# Side-chain swaps in a minibinder against the L-fucose operon activator

The target is the L-fucose operon activator from Enterobacterales.

Target sequence, possibly one domain of the protein: MMKNERMRQILALLEEQEAGSVADLAKQFQVSKETLRRDLRQLQAQGKLLRQHGKATLIQRDVTEAATAFSDRSKSHTQRKRELVEQALAWLSPGMTLALDASSTCWHLAKRLPNSEMTVVTNSFRICYEVEKKTRITLICCGGWLDRKSASYRHDLPLALLKDLDLDLFIFSCDGIDNEGNIWDSGGHNAPLKQLMLKRAAQSLLLIDKSKMGRKSVVTLGHIDAVTTVIKG

Starting binder sequence: SEEELFEARTTIMENEDEVYQALAAADPSEMTPRQLELWIEMGRLAAAEDDIPSEFEYEERFASLYLEFMNA

Structure prediction before any mutation:
């Protein structure tokens, strides 16, 4: 098969099957893997396809899928978080002590907290930054070693600060709720703190994206029966 | 660096709508081959939210790709 004809046929095949491994393509076109890699390198240099992890994918399809993903993320994820936050705001009362976890959802909630007399307790660096701007709110930072990856503070010992606080409401998110009602979350320092907050707070509110239903993760925080209300977005 | 990664994560999270809208509107023909590769990979990550159980893992991976994309 002539080189230019083979390269056209490679593109046509990927248009039909979306992707192809180097091994499968080499077998199908009856060429060595070295010959196929050279062809794929040339097609990638021309901007026709992308090579990753031993596979080749058409650029046009990947471009459309990427642009769609960014657009969907902007529209649907932002809307769902806004709706979750709006429902959570209805649970707030003047003078309450509110605990917030380090989730992105709780960070968006913190941006929308009224500047009024209340106490906010959190280990989230980002929430501390937002609440610092709201001078009528008393901020209690569960500080310690800052973990920049999670933008939250790590603490190796139980926080004595929490022993003397009456927590009215704990608002948090999670990685998933499995089919048995177990609440799943990431391992690391945030899980023990969230478990403690869930146990200590008079009421608790779990904010969860519908896409996380039926999912497991690293550790459990408890069962949904221990949560006052689950708000699904 | 860790400092650059932290700043990228903060920028993305503070401007989430603007960042995703800009990425959606970006013209692939104006990207370098490396930028295009990273842009596509960010898109796969954004589309695969169901396969990434941790919010922090998503944020870290996205910010890392975004930082490299902006520097490519």
């Amino acid at each position: 098969m002539m080189k230019n004809e083979r390269m056209r046929q490679i593109l046509a095949l990927l248009e039909e099957q979306e992707a192809g491994s180097v091994a499968d393509l080499a077998k199908q076109f009856q060429v060595s893997k070295e010959t196929l890699r050279r062809d794929l390198r040339q097609l990638q240099a021309q901007g026709k396809l992308l090579r990753q992890h031993g596979k080749a994918t058409l650029i046009q399809r990947d471009v459309t899928e990427a642009a769609t993903a960014f657009s969907d993320r902007s529209k649907s994820h932002t809307q769902r978080k806004r709706e979750l936050v709006e429902q959570a705001l209805a649970w707030l009362s003047p003078g309450m002590t509110l605990a917030l976890d380090a989730s992105s959802t709780c960070w968006h909630l913190a941006k929308r907290l009224p500047n009024s007399e209340m106490t906010v307790v959190t280990n989230s660096f980002r929430i501390c930054y937002e609440v610092e701007k709201k001078t009528r709110i008393t901020l209690i930072c569960c500080g310690g070693w800052l973990d920049r990856k999670s933008a939250s503070y790590r603490h190796d010992l139980p926080l004595a600060l929490l022993k003397d606080l009456d927590l009215d409401l704990f608002i948090f998110s999670c990685d998933g709720i499995d089919n048995e009602g177990n609440i799943w979350d990431s391992g690391g320092h945030n899980a023990p703190l969230k478990q403690l907050m869930l146990k200590r707070a008079a009421q608790s509110l779990l904010l969860i994206d519908k896409s996380k239903m039926g999912r497991k993760s690293v550790v459990t925080l408890g069962h949904i029966d221990a949560v006052t209300t689950v708000i699904k977005g | 660096s860790e400092e650059e990664l932290f700043e990228a994560r903060t920028t993305i999270m503070e401007n989430e709508d603007e960042v995703y809208q800009a990425l959606a509107a970006a013209d692939p023909s104006e990207m370098t081959p490396r930028q295009l590769e990273l842009w596509i990979e960010m898109g796969r990550l954004a589309a695969a939210e169901d396969d990434i159980p941790s919010e922090f893992e998503y944020e870290e991976r996205f910010a890392s790709l975004y930082l490299e994309f902006m520097n490519a």

Every structure and every change in binding described here is a computed prediction, with no measurement behind it.

1. What happens when the starting binder takes M13E, A24W and G43L together? The variant ranks far worse, so the starting design remains the current lead. Originally, binder M13 rests against target W107, binder A24 against target F70 and S71, and binder G43 grazes target A66, A69 and F70. The variant cannot be placed reliably on the target, so its contacts are unknown. Crowding around F70 and a charge beside W107 are both plausible causes.

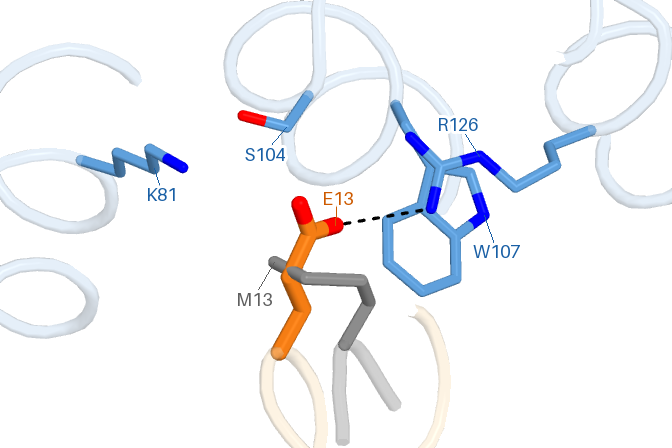
M13E, with the old side chain in gray, the new one in orange, and target K81, S104, W107 and R126 in blue. The close-ups each come from a single predicted structure, whose polar contacts are dashed; the text counts only contacts that most of the models share.

2. How does R9M fare on its own? It ranks better and becomes the current lead. In the binder's first helix, R9 lies against target K149 and hydrogen-bonds to the backbone of target R148 and K149, whereas methionine only brushes K149. Those lost contacts do not explain a gain. One possibility is that removing a positive charge beside two positive target residues outweighs the hydrogen bonds.

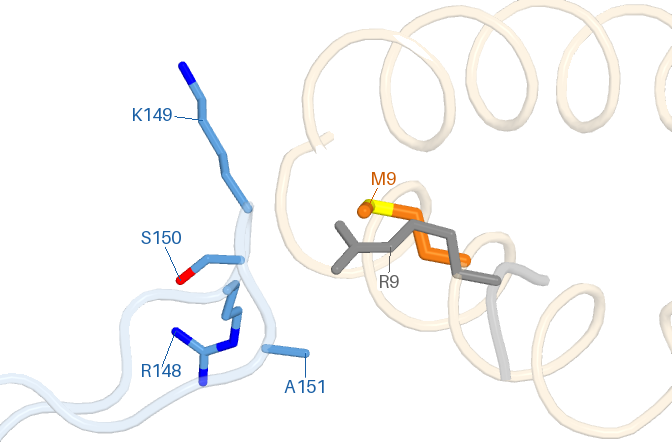
R9M beside target R148, K149, S150 and A151.

3. What if E2D, F56D and E60D put aspartate at three binder positions? The result ranks worse and is dropped. Binder E2 only skims target R148, but in the fourth helix, binder F56 leans on target S150 and binder E60 forms a salt bridge with target K149. None of the aspartates keeps a lasting contact, which suggests that this patch needs side chains with more reach.

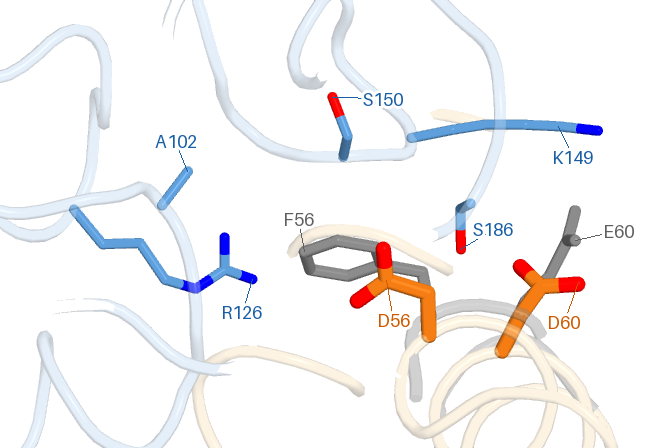
F56D and E60D near target R126, K149 and S150.

4. Does pairing W39Y with E60D make a difference? Yes, it ranks worse, and the current lead stands. In the binder's third helix, W39 covers target V63, A66, A67 and F70, and the smaller tyrosine gives up A67. Shortening binder E60 preserves its charge but breaks the salt bridge with target K149. Either loss could be responsible, although both variants containing E60D lose that bridge.

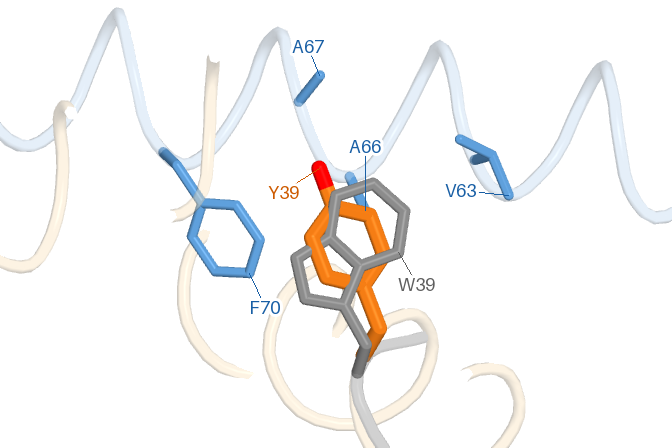
W39Y among target V63, A66, A67 and F70.

5. What comes of Y20L, in the binder's second helix? This swap ranks worse, so tyrosine stays. Binder Y20 lies against target F70 and R73, and leucine meets both, along with S74. Elsewhere, binder E49 and D50 lose their packing against target R73 and S211, respectively. Simply touching these residues seems insufficient, and tyrosine's flat ring and polar tip may better suit a site that is both aromatic and charged.

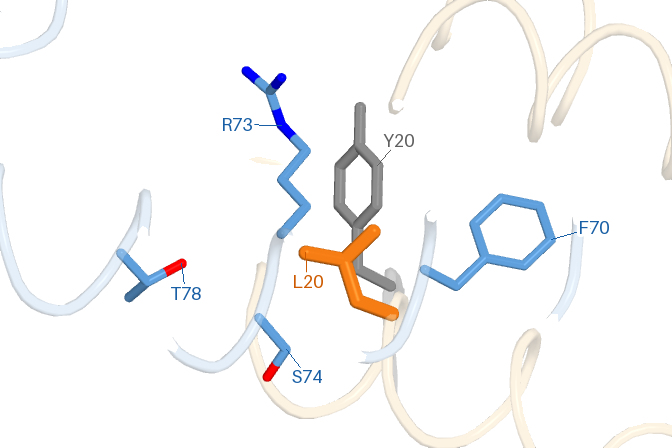
Y20L with target F70, R73, S74 and T78.

6. Where do P28I, W39Y and S54D leave the design? It ranks better, and all three swaps enter the current lead. In the binder's loops, I28 meets target V63 as proline did, and D54, like serine, only grazes target D175 and S186. Binder Y39 again gives up target A67. Nearby, binder Q21 gains a hydrogen bond to target S74, while binder I40 and A46 settle against target V63 and F70, respectively. A closer overall fit may explain the gain, but no single swap can be credited.

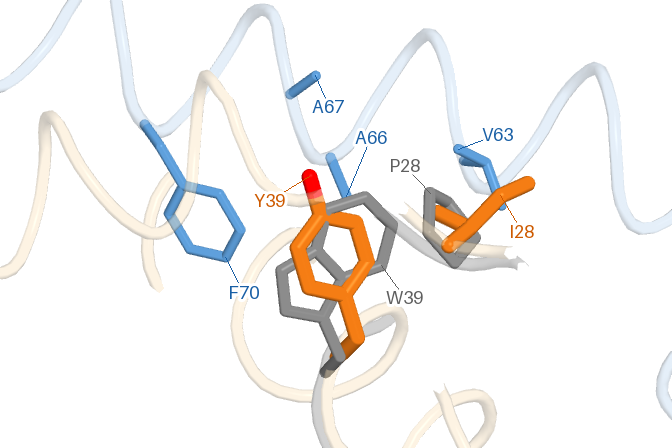
W39Y and P28I alongside target V63, A66, A67 and F70.

7. What is the effect of combining M13F, I28P and F56N? The variant ranks worse and is set aside. The binder shifts: its M13 sat among target S104, W107 and R126, but F13 lies against target K81, R82, V85 and H108. Binder N56 trades phenylalanine's contacts with target K149 and S150 for hydrogen bonds to the backbone of target A102 and S104. Binder P28 still meets target V63. The new contacts apparently fail to make up for the old ones.

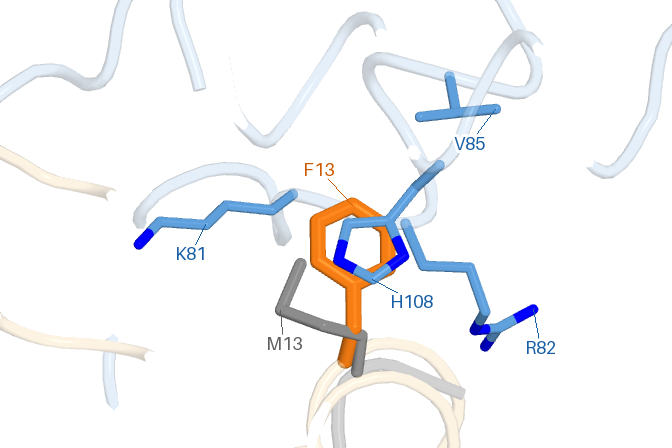
M13F, with the old binder laid onto the new pose, near target K81, R82, V85 and H108.

8. How does the binder respond to Y39L with F56Q? It ranks far worse, and neither swap is kept. Binder Y39 spans target V63, A66 and F70, while leucine reaches only F70. Binder Q56 retains target S150 but loses the contact that phenylalanine made with target K149. Binder A24 also comes away from target F70. Both rings probably supply broad surfaces that their replacements cannot match.

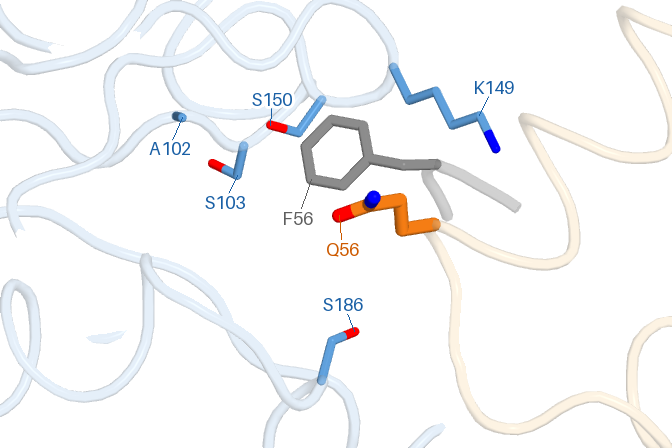
F56Q near target A102, S103, K149, S150 and S186.

9. What about R44P together with E57N? This pair ranks far worse, leaving the current lead in place. Binder R44 hydrogen-bonds to target Q52 and forms a salt bridge with target D62, while binder E57 makes only glancing contact with target K149. No dependable arrangement emerges for the variant. Proline is the likelier culprit, since it cannot make arginine's polar contacts and may disrupt the third helix, but its effect is not isolated.

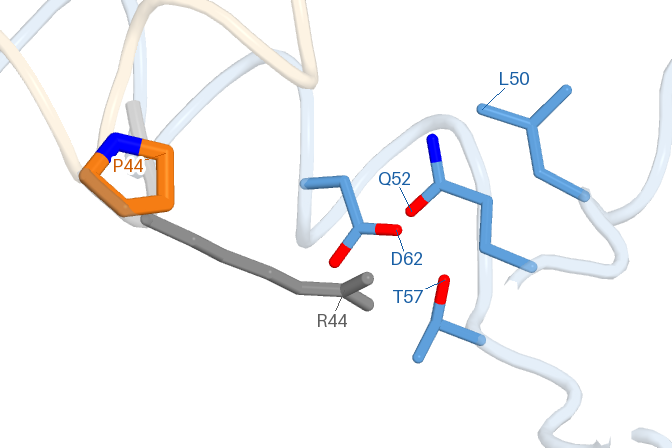
R44P beside target L50, Q52, T57 and D62.

10. What follows from Y20W, E49Q and E55V? The design ranks far worse, and the swaps are discarded. Binder W20 stays against target F70 and R73 but lacks tyrosine's hydrogen bond to R73. Binder Q49 replaces a salt bridge to that arginine with a hydrogen bond. Binder V55 loses glutamate's hydrogen bonds to target S104 and meets target R148 and A151 as the binder moves. Disturbing several polar anchors at once may be what displaces it.

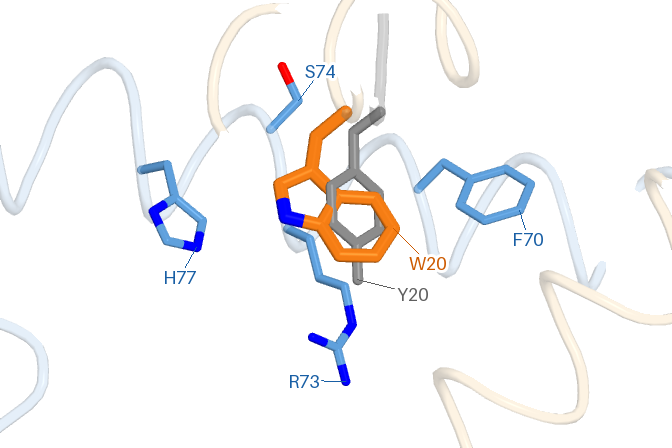
Y20W with target F70, R73, S74 and H77.

11. Does Q21K alone change the ranking? It ranks worse, so glutamine is retained. From the second helix, binder Q21 hydrogen-bonds to target S74, which lysine hardly reaches. Contacts from binder M9 to target K149 and from binder I40 to target V63 also disappear. The lost hydrogen bond is the simplest explanation.

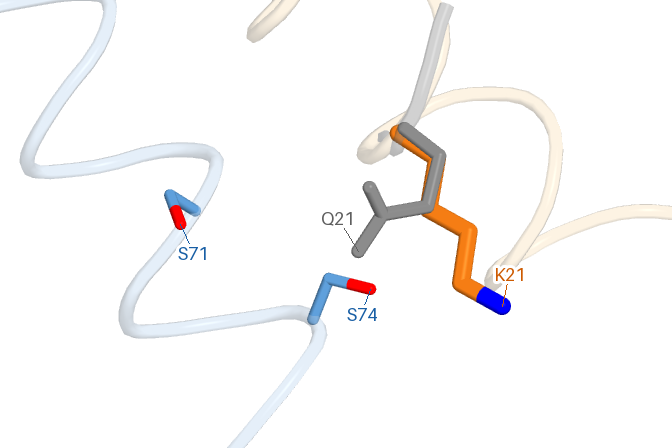
Q21K next to target S71 and S74.

12. How do E16S, Y20I and Y58Q do as a set? They rank far worse, and the current lead is unchanged. All three original binder residues engage target R73: E16 through a salt bridge, Y20 through packing and a hydrogen bond, and Y58 through packing. Serine loses touch with the target, isoleucine packs without the hydrogen bond, and glutamine only skims the arginine. The likely cost is the dismantling of this shared cradle.

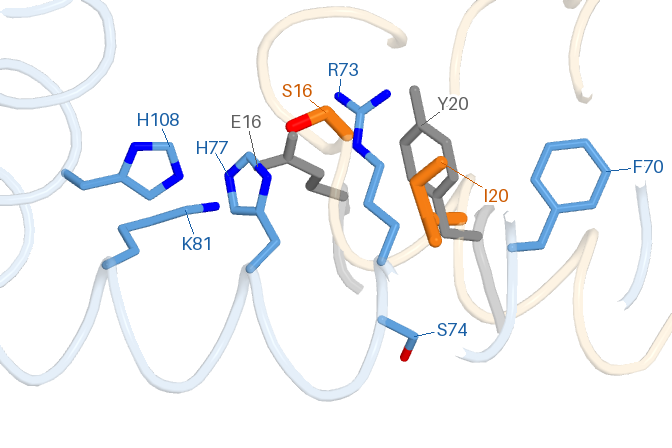
Y20I and E16S near target F70, R73, S74, H77 and K81.

13. What does Y20F, which removes just a hydroxyl group, do? The variant ranks worse and is not carried forward. Binder F20 keeps a ring against target F70 and R73 and also meets S74, but the hydrogen bond to R73 is gone. So is the one between binder Q21 and target S74. The hydroxyl therefore appears to matter, perhaps by helping to position the second helix.

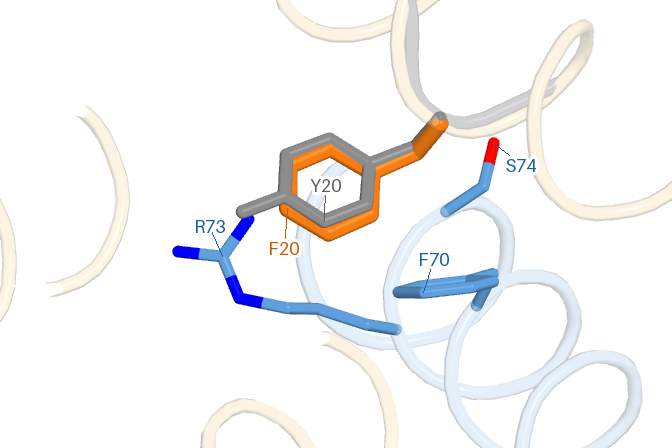
Y20F beside target F70, R73 and S74.

14. What happens with A46V and E59Y? The pair ranks better and joins the current lead. In the third helix, binder A46 touches target F70, and valine extends this to A69 and R73. In the fourth, binder E59 grazes target S104 and R126, while tyrosine lightly contacts target R73, H77, K81 and S104. The first helix gains too: binder T10 meets target W107 and hydrogen-bonds to target R126, and binder E14 forms a salt bridge with target K111. Either fuller packing or these wider adjustments could account for the gain.

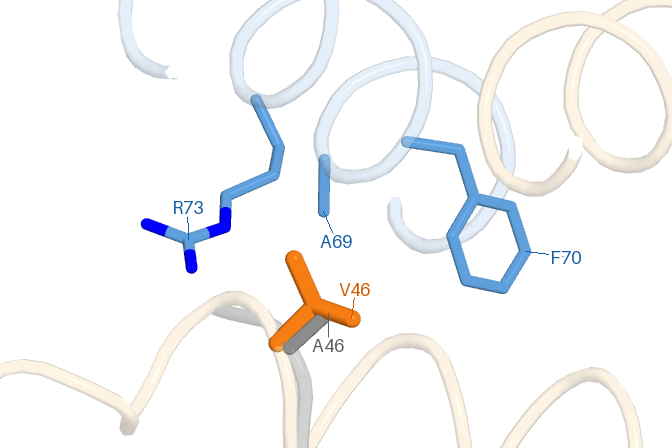
A46V among target A69, F70 and R73.

15. What if I28P and V46A restore two starting residues? The variant ranks about the same, and the current lead keeps I28 and V46. Binder P28 still rests on target V63, while binder A46 holds target F70 but gives up A69 and R73. Binder F62 gains contact with F70, possibly compensating. Valine's extra reach seems dispensable, which hints that E59Y matters in the preceding gain despite its light contacts.

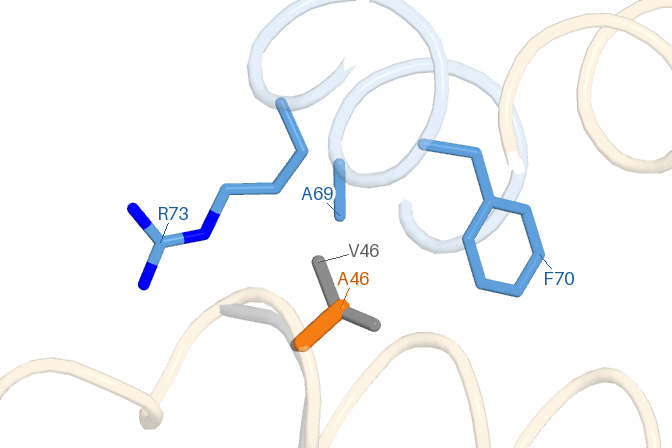
V46A with target A69, F70 and R73.

16. How do M13F and Q21K fare in this background? They rank roughly level with the current lead, which stays. This time binder F13 occupies methionine's site among target S104, W107 and R126, though without the backbone hydrogen bond to target H108. Binder Q21 now only brushes target S74, as does lysine. Q21K may cost less here because there is no hydrogen bond left to lose, although the two swaps could also offset each other.

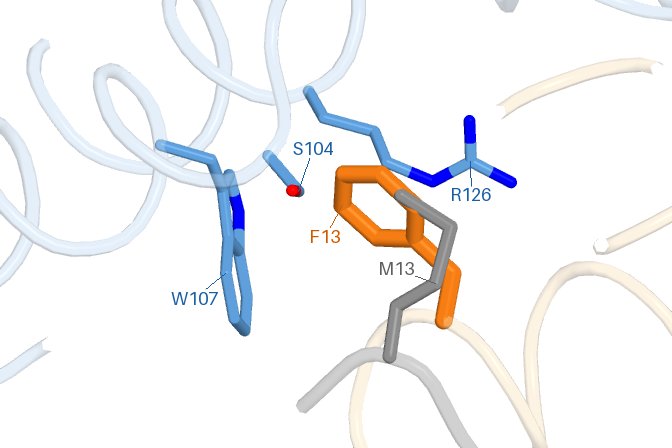
M13F among target S104, W107 and R126.

17. What results from Y20L, Y39W and D54G together? This variant ranks far worse and is dropped. Binder L20 touches the same target residues as tyrosine, and binder W39 adds target V63 and A67 to its contacts. Glycine gives up binder D54's hydrogen bond to target S186, and neighboring binder P53 loses target D175. A looser loop, together with a Y20L swap that already ranked worse alone, probably outweighs any benefit from the larger ring.

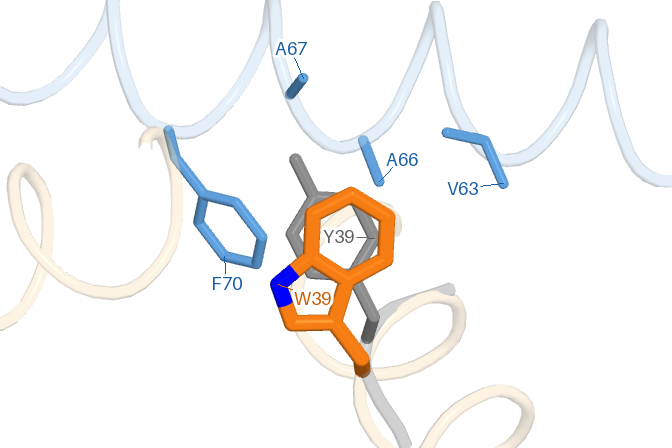
Y39W beside target V63, A66, A67 and F70.

The best design overall is variant 14, which carries R9M, P28I, W39Y, A46V, S54D and E59Y. It ranks far better than the starting design, and its interface is predicted with confidence.

Final binder sequence: SEEELFEAMTTIMENEDEVYQALAAADISEMTPRQLELYIEMGRLVAAEDDIPDEFEYYERFASLYLEFMNA

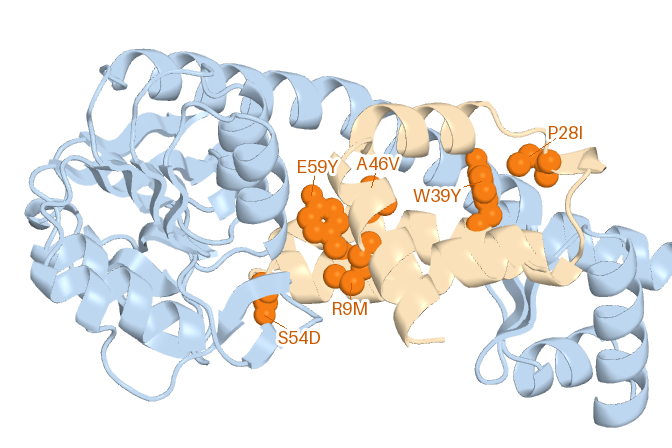
The whole final complex, with the target in pale blue, the binder in pale orange and the side chains that differ from the start as orange spheres.

What does this target want from a binder? The predictions favor a nonpolar cluster around target F70, supplied by binder Y20, L23, A24, Y39, M42 and V46. The clearest preference is for tyrosine at binder position 20, where leucine and phenylalanine each rank worse alone. Binder position 39 appears to suit a large aromatic ring. There is more freedom at positions 28 and 46, where proline and alanine together do about as well as isoleucine and valine. A second patch, around target W107, suits a nonpolar side chain such as methionine at binder position 13.

Around these patches, the predictions favor complementary charges with enough reach: binder E16 and E49 for target R73, binder E14 for target K111, binder E57 and E60 for target K149, and binder R44 for target D62. Binder D54 and E55 add hydrogen bonds to target S186 and S104, respectively, and binder F56 lays a ring against target K149 and S150. Near that positive stretch of the target, methionine is preferred to arginine at binder position 9.

The predictions disfavor stripping target R73 of its partners, shortening binder E60, and removing the rings at binder positions 39 and 56. They also caution against bulky residues at binder positions 24 and 43, a charge at 13, proline at 44 and glycine at 54. These warnings come from variants with several swaps, so they apply more firmly to the combinations than to any one position.